The starting design is a 117-residue nanobody (VHH) that sits on its target, a histidine triad protein from Betaproteobacteria, with all three CDR loops engaged.

Target sequence: MSDCELCIRSTLPILWQNKTFRIVLVNNQNIRGYLRLELIDHVKEIHHLTPAIQSEMYKIINIIEQIITDIYKPEKINLASLGNKTPHLHWHIIARFMNDNFFPESIWADPVRHNKFENSIDEINQLKQQLDLNLNH

Starting design: QVQLVESGGGLVQSGDSLRLSCTASGRLDDFFNAGWYRQAPGKRRELVADILSESNIIYADSVKGRFTISRDNTKDTVYLQMNSLKPEDTAVYYCNAMLLLTAEHYWGKGTQVTVSS

Co-folded model of the target and the binder:
């Protein structure tokens, strides 16, 4: 196992996990409704995955989007899979609000506002419950 | 602010069982994840078992089928039942809890488990 940050146990809360994927809450960036879908194995690119795993990945992303929509009622959901710093396949799944600190730019731009934008305990518990109900283990 | 206290460690022979307990100074309902880690001399601390939810429990491959984690919210206590112990299970075992809202980890002081051959 190399110096890959995602190959070690996350210091962020794990909301859900199966043999192939885990879902973590990114709660340390003042962004409400920000989840990561991470591959457990160190795989660099989508096309290195079997078609079955690619299909499972897409189904999970769709379920996460619906759960975020139901809980947070965002203006839009952003999806991004980057990996220049950490070439271990993962997705950012981000609720966006017109009054969030970056809208309409990406969360990787300079902020244009400085509001507190935190998850509540109730929102986090709903995320856990809905992920458990809607995803196979 | 939250204190975790482990108990139940000791010296046992290969094949024996031990049950570890971890009691929190606050309600365990406030913890999002609760689990057990271990650290053998000269090695990194590793996950043993973690309760994500009632239906989602993670075990290290090396302990699957032998160890069972459970939680009793009425006693604010997390248990690790360790069966069929092996010398390679020798380590200091640490209780861990993570508060969801802050992502803060709380660690117990650890309890020594030594398994002789």
């Amino acid at each position: 196992m190399s110096d890959c940050e995602l190959c070690i146990r996350s210091t962020l809360p794990i909301l859900w996990q199966n043999k192939t994927f885990r879902i973590v809450l990114v709660n340390n960036q003042n962004i409400r409704g920000y989840l990561r879908l991470e591959l457990i194995d160190h795989v660099k690119e989508i096309h290195h995955l079997t078609p079955a795993i690619q299909s499972e990945m897409y189904k999970i992303i769709n379920i996460i989007e619906q759960i975020i929509t139901d809980i947070y009622k965002p203006e839009k959901i952003n999806l991004a899979s980057l990996g220049n710093k950490t070439p271990h396949l993962h997705w950012h799944i981000i609720a966006r609000f017109m009054n969030d600190n970056f809208f309409p730019e990406s969360i990787w731009a300079d902020p244009v506002r400085h509001n507190k934008f935190e998850n509540s305990i109730d929102e986090i518990n709903q995320l856990k419950q809905q992920l458990d109900l809607n995803l196979n283990h | 602010q939250v204190q975790l206290v482990e108990s139940g460690g000791g010296l046992v022979q290969s094949g024996d069982s031990l049950r570890l307990s971890c009691t929190a100074s606050g309600r365990l309902d406030d913890f999002f994840n609760a689990g057990w880690y271990r650290q053998a001399p000269g090695k990194r601390r590793e996950l043993v078992a973690d309760i994500l939810s009632e239906s989602n429990i993670i075990y290290a491959d090396s302990v699957k089928g032998r160890f069972t984690i459970s939680r009793d919210n009425t006693k604010d206590t997390v248990y690790l039942q360790m069966n069929s112990l092996k010398p390679e299970d020798t380590a200091v075992y640490y209780c861990n809890a993570m508060l969801l809202l802050t992502a803060e980890h709380y660690w117990g002081k650890g309890t020594q488990v030594t398994v002789s051959s």

Numbering runs sequentially along each chain, not by an antibody scheme. In CDR1, Phe32 rests among target Pro13, Leu15, Ile124 and Lys128. CDR2 lies along the target strand containing Trp16 and Gln17 and makes polar contacts with target Arg9 and Asp132. CDR3 covers target Leu12 and Pro13 and reaches the helix bearing Ile121 and Ile124.

Each variant mutates the incumbent, the best nanobody so far. All structures and outcomes here come from computational prediction and assessment of the interface, not from measurement.

The first variant is D50E, in CDR2, where Asp50 forms a salt bridge with target Arg9. Predicted affinity rises, and the variant becomes the incumbent. Glu50 keeps the bridge, and its extra methylene may let the loops settle differently. Binder Phe32 gives up several contacts, while Phe31 meets target Ile121 and Asn125, and binder Asn33 hydrogen-bonds to target Lys128.

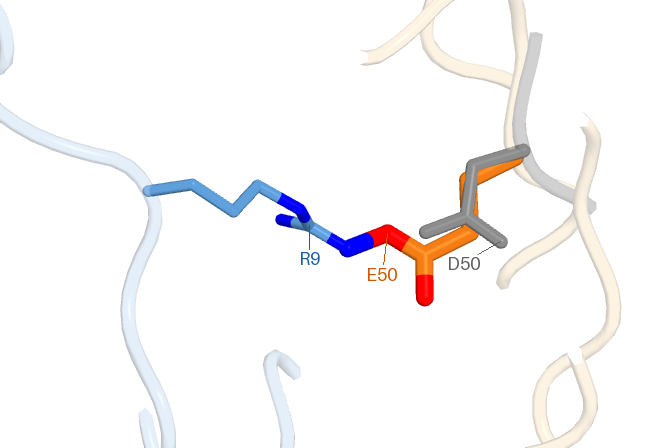
D50E beside target Arg9, with the old side chain gray, the new one orange and target residues blue. Here and below, any dashes link polar atoms that lie close in one sampled model; the discussion ignores those that don't recur across predictions.

L52K+L101Y changes two leucines. Leu52 in CDR2 lies against target Ile14 and Trp16, its backbone bonded to Lys128, while Leu101 in CDR3 touches target Ile124, its backbone bonded to Asn27. The variant ranks far lower. It has no reliable placement, so contacts offer no explanation, though a charge beside the nonpolar Ile14 and Trp16 could be costly.

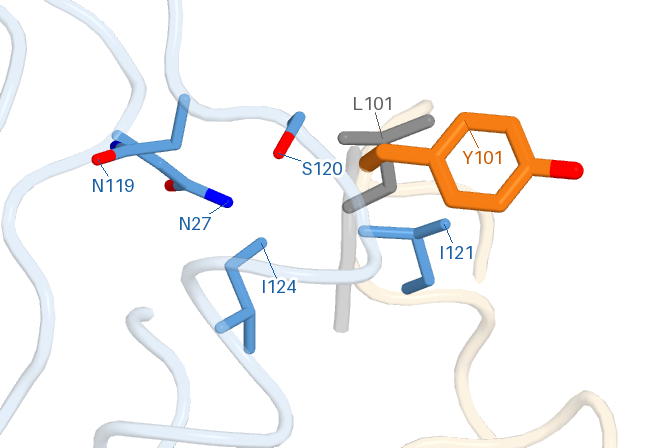
L101Y laid onto the earlier pose, near target Asn27, Ile121 and Ile124.

In I58D+L100V, the residues replaced are Ile58, which touches target Gln17, and Leu100, which nestles among target Pro13, Ile124 and Lys128. Predicted affinity falls steeply, and the binding geometry becomes uncertain. Both mutations remove nonpolar surface, so either could be responsible.

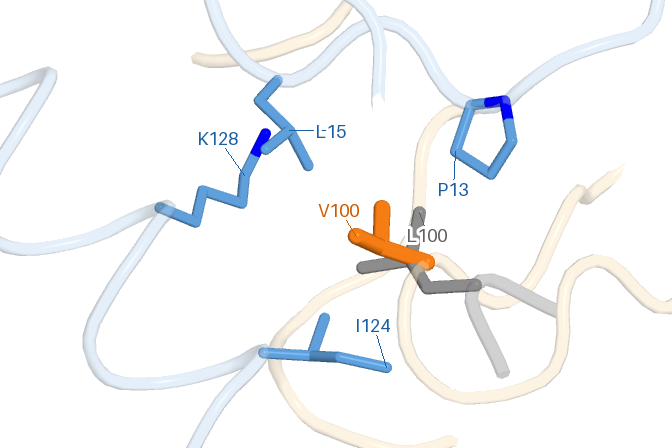
L100V with target Pro13, Leu15, Ile124 and Lys128.

L52M+M98H alters the leucine on target Ile14 and Trp16 and the CDR3 methionine on target Leu12 and Pro13. The modelled interface deteriorates. Met52 keeps Ile14 but loses Trp16, whereas His98 retains the packing and adds a hydrogen bond to the backbone of target Thr11. A poorer fit at position 52 may outweigh that bond, but the effects are not separated.

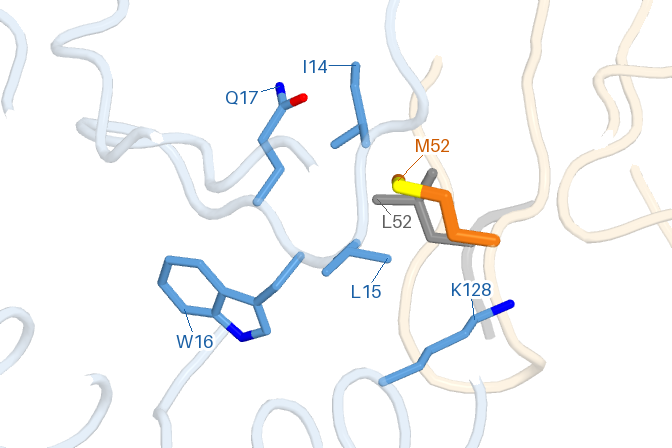
L52M beside target Ile14, Trp16 and Lys128.

L52V+N56Y changes the same leucine together with Asn56, which touches target Trp16 and hydrogen-bonds to the backbone of Gln17. The pair is computed to be strongly unfavorable, and no dependable complex emerges. Valine may be too short for its site, or tyrosine too bulky beside the strand.

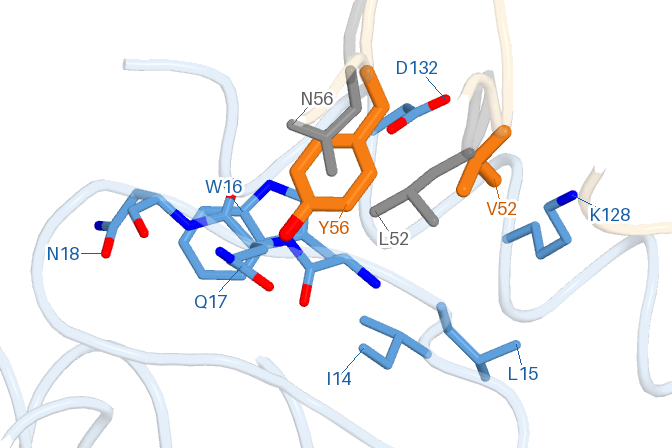
L52V+N56Y laid onto the earlier pose, with target Ile14, Trp16, Gln17 and Asp132.

L52A alone trims the side chain facing target Ile14 and Trp16 to a methyl group. Predicted affinity falls sharply, and the nanobody cannot be placed with confidence. This loss belongs to position 52, which appears to need a sizeable nonpolar side chain.

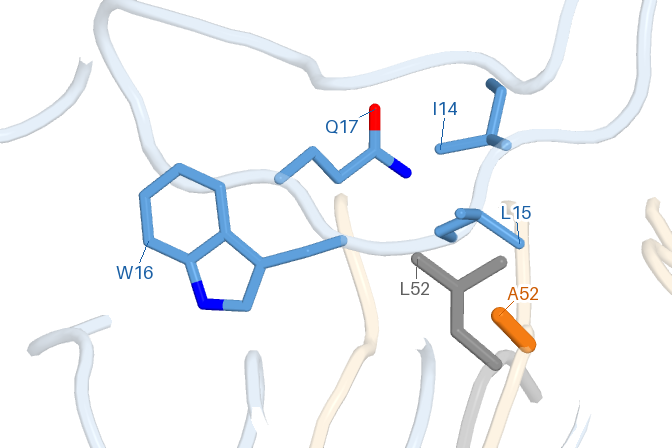
L52A opposite target Ile14, Leu15, Trp16 and Gln17.

M98Q puts an amide in place of the methionine covering target Leu12 and Pro13. The modelled interface improves, and M98Q joins D50E in the incumbent. Gln98 lets go of Leu12, stays on Pro13 and hydrogen-bonds to the backbone of target Thr11. Its polar tip probably suits the exposed backbone of this loop.

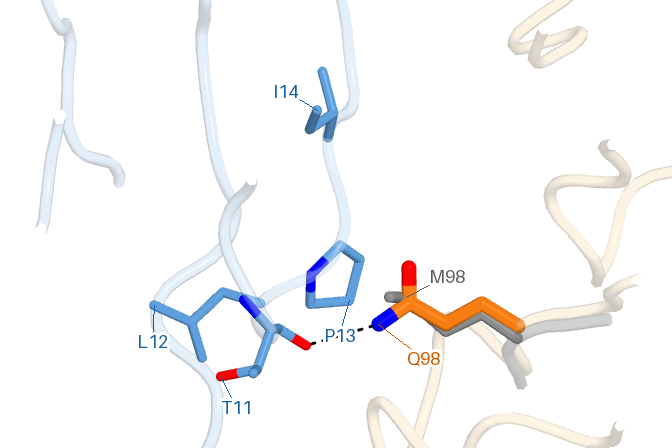
M98Q alongside target Thr11, Leu12, Pro13 and Ile14.

L52I+A103E swaps the leucine on target Ile14 and Trp16 for its isomer and replaces Ala103, which touches target Pro13. This variant ranks lower. Ile52 trades target Trp16 for Leu15, and Glu103 bonds to the backbones of target Asn27 and Asn28. Meanwhile binder Leu100 loses its backbone bond to Asn27 and binder Phe31 leaves target Ile121, so the new bonds may not repay the disturbance.

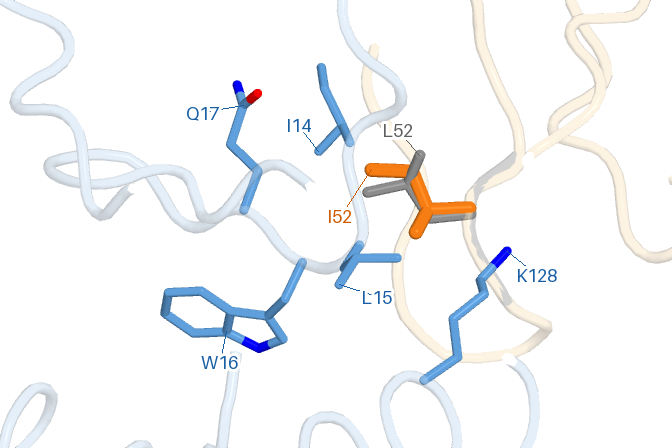
L52I with target Ile14, Leu15, Trp16 and Lys128.

F31Y+H105F involves Phe31, on target Ile121 and Asn125, and His105, which only grazes target Thr11. The combination is computed to be favorable, and both mutations are carried forward. Tyr31 keeps the same helix contacts and Phe105 settles against Thr11, although binder Leu100 loses its bond to target Asn27. Fuller packing may explain the gain, but neither mutation is tested alone.

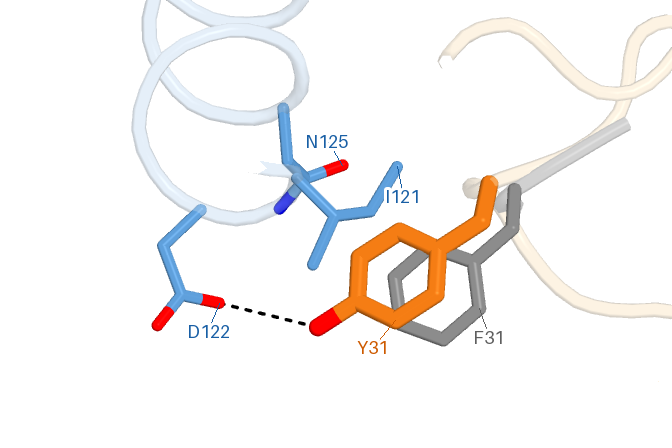
F31Y next to target Ile121, Asp122 and Asn125.

N56V+F105Q replaces the asparagine bonded to the backbone of target Gln17 and the ring resting on target Thr11. The modelled interface deteriorates markedly. Val56 touches target Trp16 and His137 but cannot make the side-chain hydrogen bond, and Gln105 finds no lasting partner. Either loss could contribute.

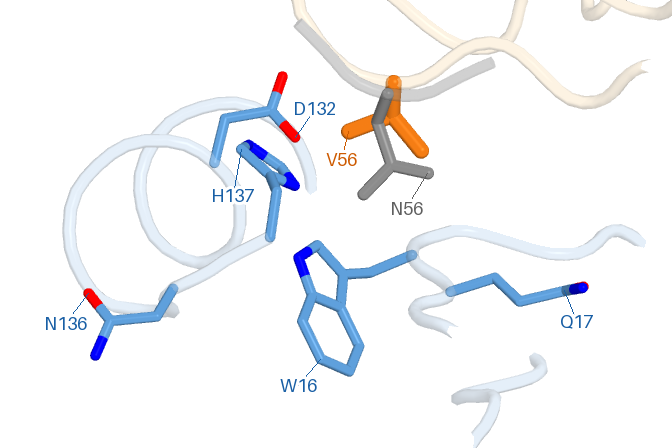
N56V among target Trp16, Gln17 and His137.

S53Y introduces an aromatic ring where Ser53 in CDR2 hydrogen-bonds to target Asp132. The variant ranks far below the incumbent. Tyr53 lies against target Lys128 instead, and the nanobody shifts, parting binder Leu52 from target Trp16 and binder Asn33 from Lys128. The ring is probably too large for a site suited to a small hydroxyl-bearing residue.

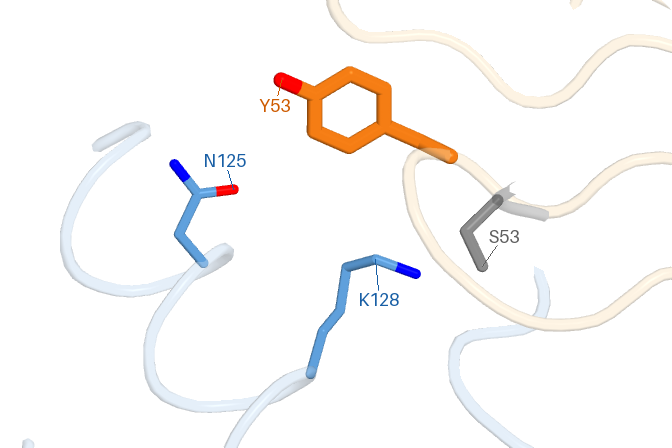
S53Y near target Asn125 and Lys128, with the old binder laid onto the new pose.

E50D restores the original aspartate at the salt bridge with target Arg9. Predicted affinity falls. The bridge survives and some contacts are even added elsewhere, so the contacts do not explain the result. It does agree with the first variant, suggesting that glutamate spans this gap more comfortably.

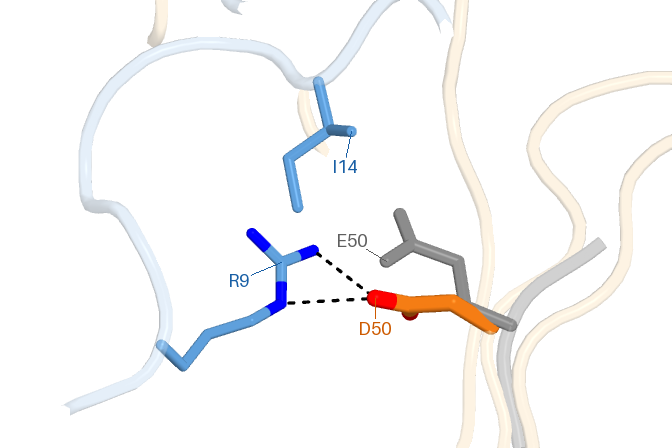
E50D with target Arg9 and Ile14.

E50D+I58T combines that change at target Arg9 with a threonine in place of the isoleucine on target Gln17. Here the computed effect is strongly unfavorable. Asp50 and Thr58 both hydrogen-bond to Gln17, while binder Leu101 loses target Ile124. Because E50D alone costs less, I58T appears to add to the penalty, perhaps because an exposed hydrogen bond is a poor exchange for nonpolar packing.

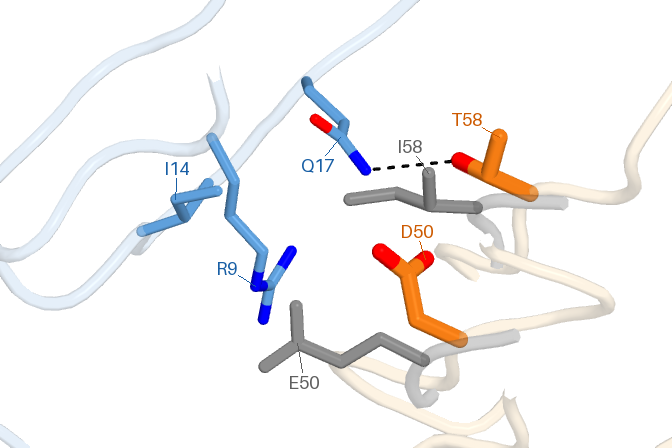
E50D+I58T with target Arg9, Ile14 and Gln17.

Y31K+S53T changes the tyrosine on target Ile121 and Asn125 and the serine bonded to target Asp132. The variant ranks higher and takes over as incumbent. Lys31 keeps only Ile121, Thr53 both bonds to and presses against Asp132, and binder Asn56 gains target His137. Threonine's added methyl may fit snugly, and lysine may suit the nearby acidic target Asp122, but the credit cannot be divided.

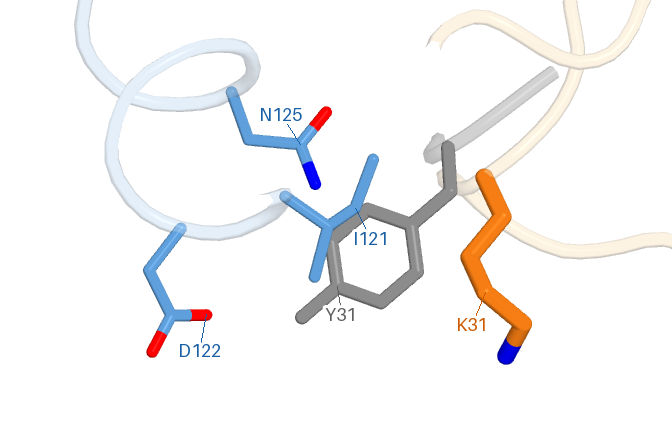
Y31K beside target Ile121, Asp122 and Asn125.

L52I+F105H replaces the leucine on target Ile14 and Trp16 and the phenylalanine on target Thr11. Predicted affinity is essentially unchanged, and the incumbent stays. Ile52 again exchanges target Trp16 for Leu15, and His105 makes no persistent contact. Unless the two effects cancel, neither lost contact seems indispensable.

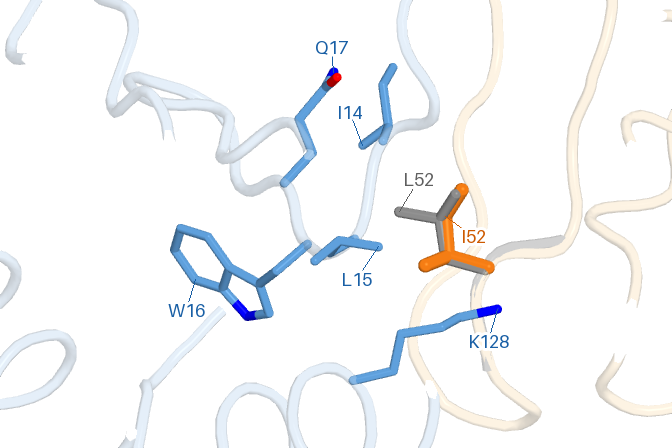
L52I facing target Ile14, Leu15, Trp16 and Lys128.

The best design overall is F31K+D50E+S53T+M98Q+H105F, which ranks far above the start and has a confidently predicted interface.

Final design: QVQLVESGGGLVQSGDSLRLSCTASGRLDDKFNAGWYRQAPGKRRELVAEILTESNIIYADSVKGRFTISRDNTKDTVYLQMNSLKPEDTAVYYCNAQLLLTAEFYWGKGTQVTVSS

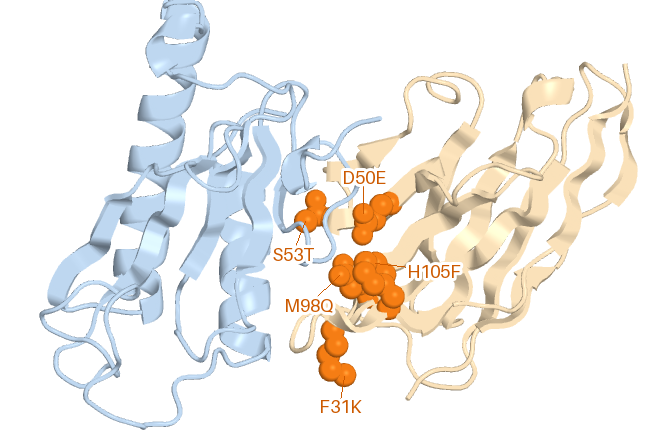
The final complex, with the target pale blue, the binder pale orange and side chains that differ from the start as orange spheres.

Against this target, the predictions favor a nonpolar core edged with well-fitted polar groups. The core needs a bulky aliphatic residue at binder position 52 on target Ile14, with leucine retained and isoleucine apparently tolerable. Binder Ile58 adds packing on target Ile14 and Gln17, and binder Leu100 on target Ile124 and Lys128.

Around that core, the favored binder has a small hydroxyl side chain at 53 for target Asp132, and amides at 56 and 98 for the backbones of target Gln17 and Thr11. Glutamate is preferred to aspartate at 50, although its bridge to target Arg9 is not among the final model's contacts. Binder positions 31 and 105 seem more permissive.

The predictions argue against truncating position 52, placing a large ring at 53 or making 58 polar. They also show that extra hydrogen bonds need not raise modelled affinity when existing packing is lost along the way.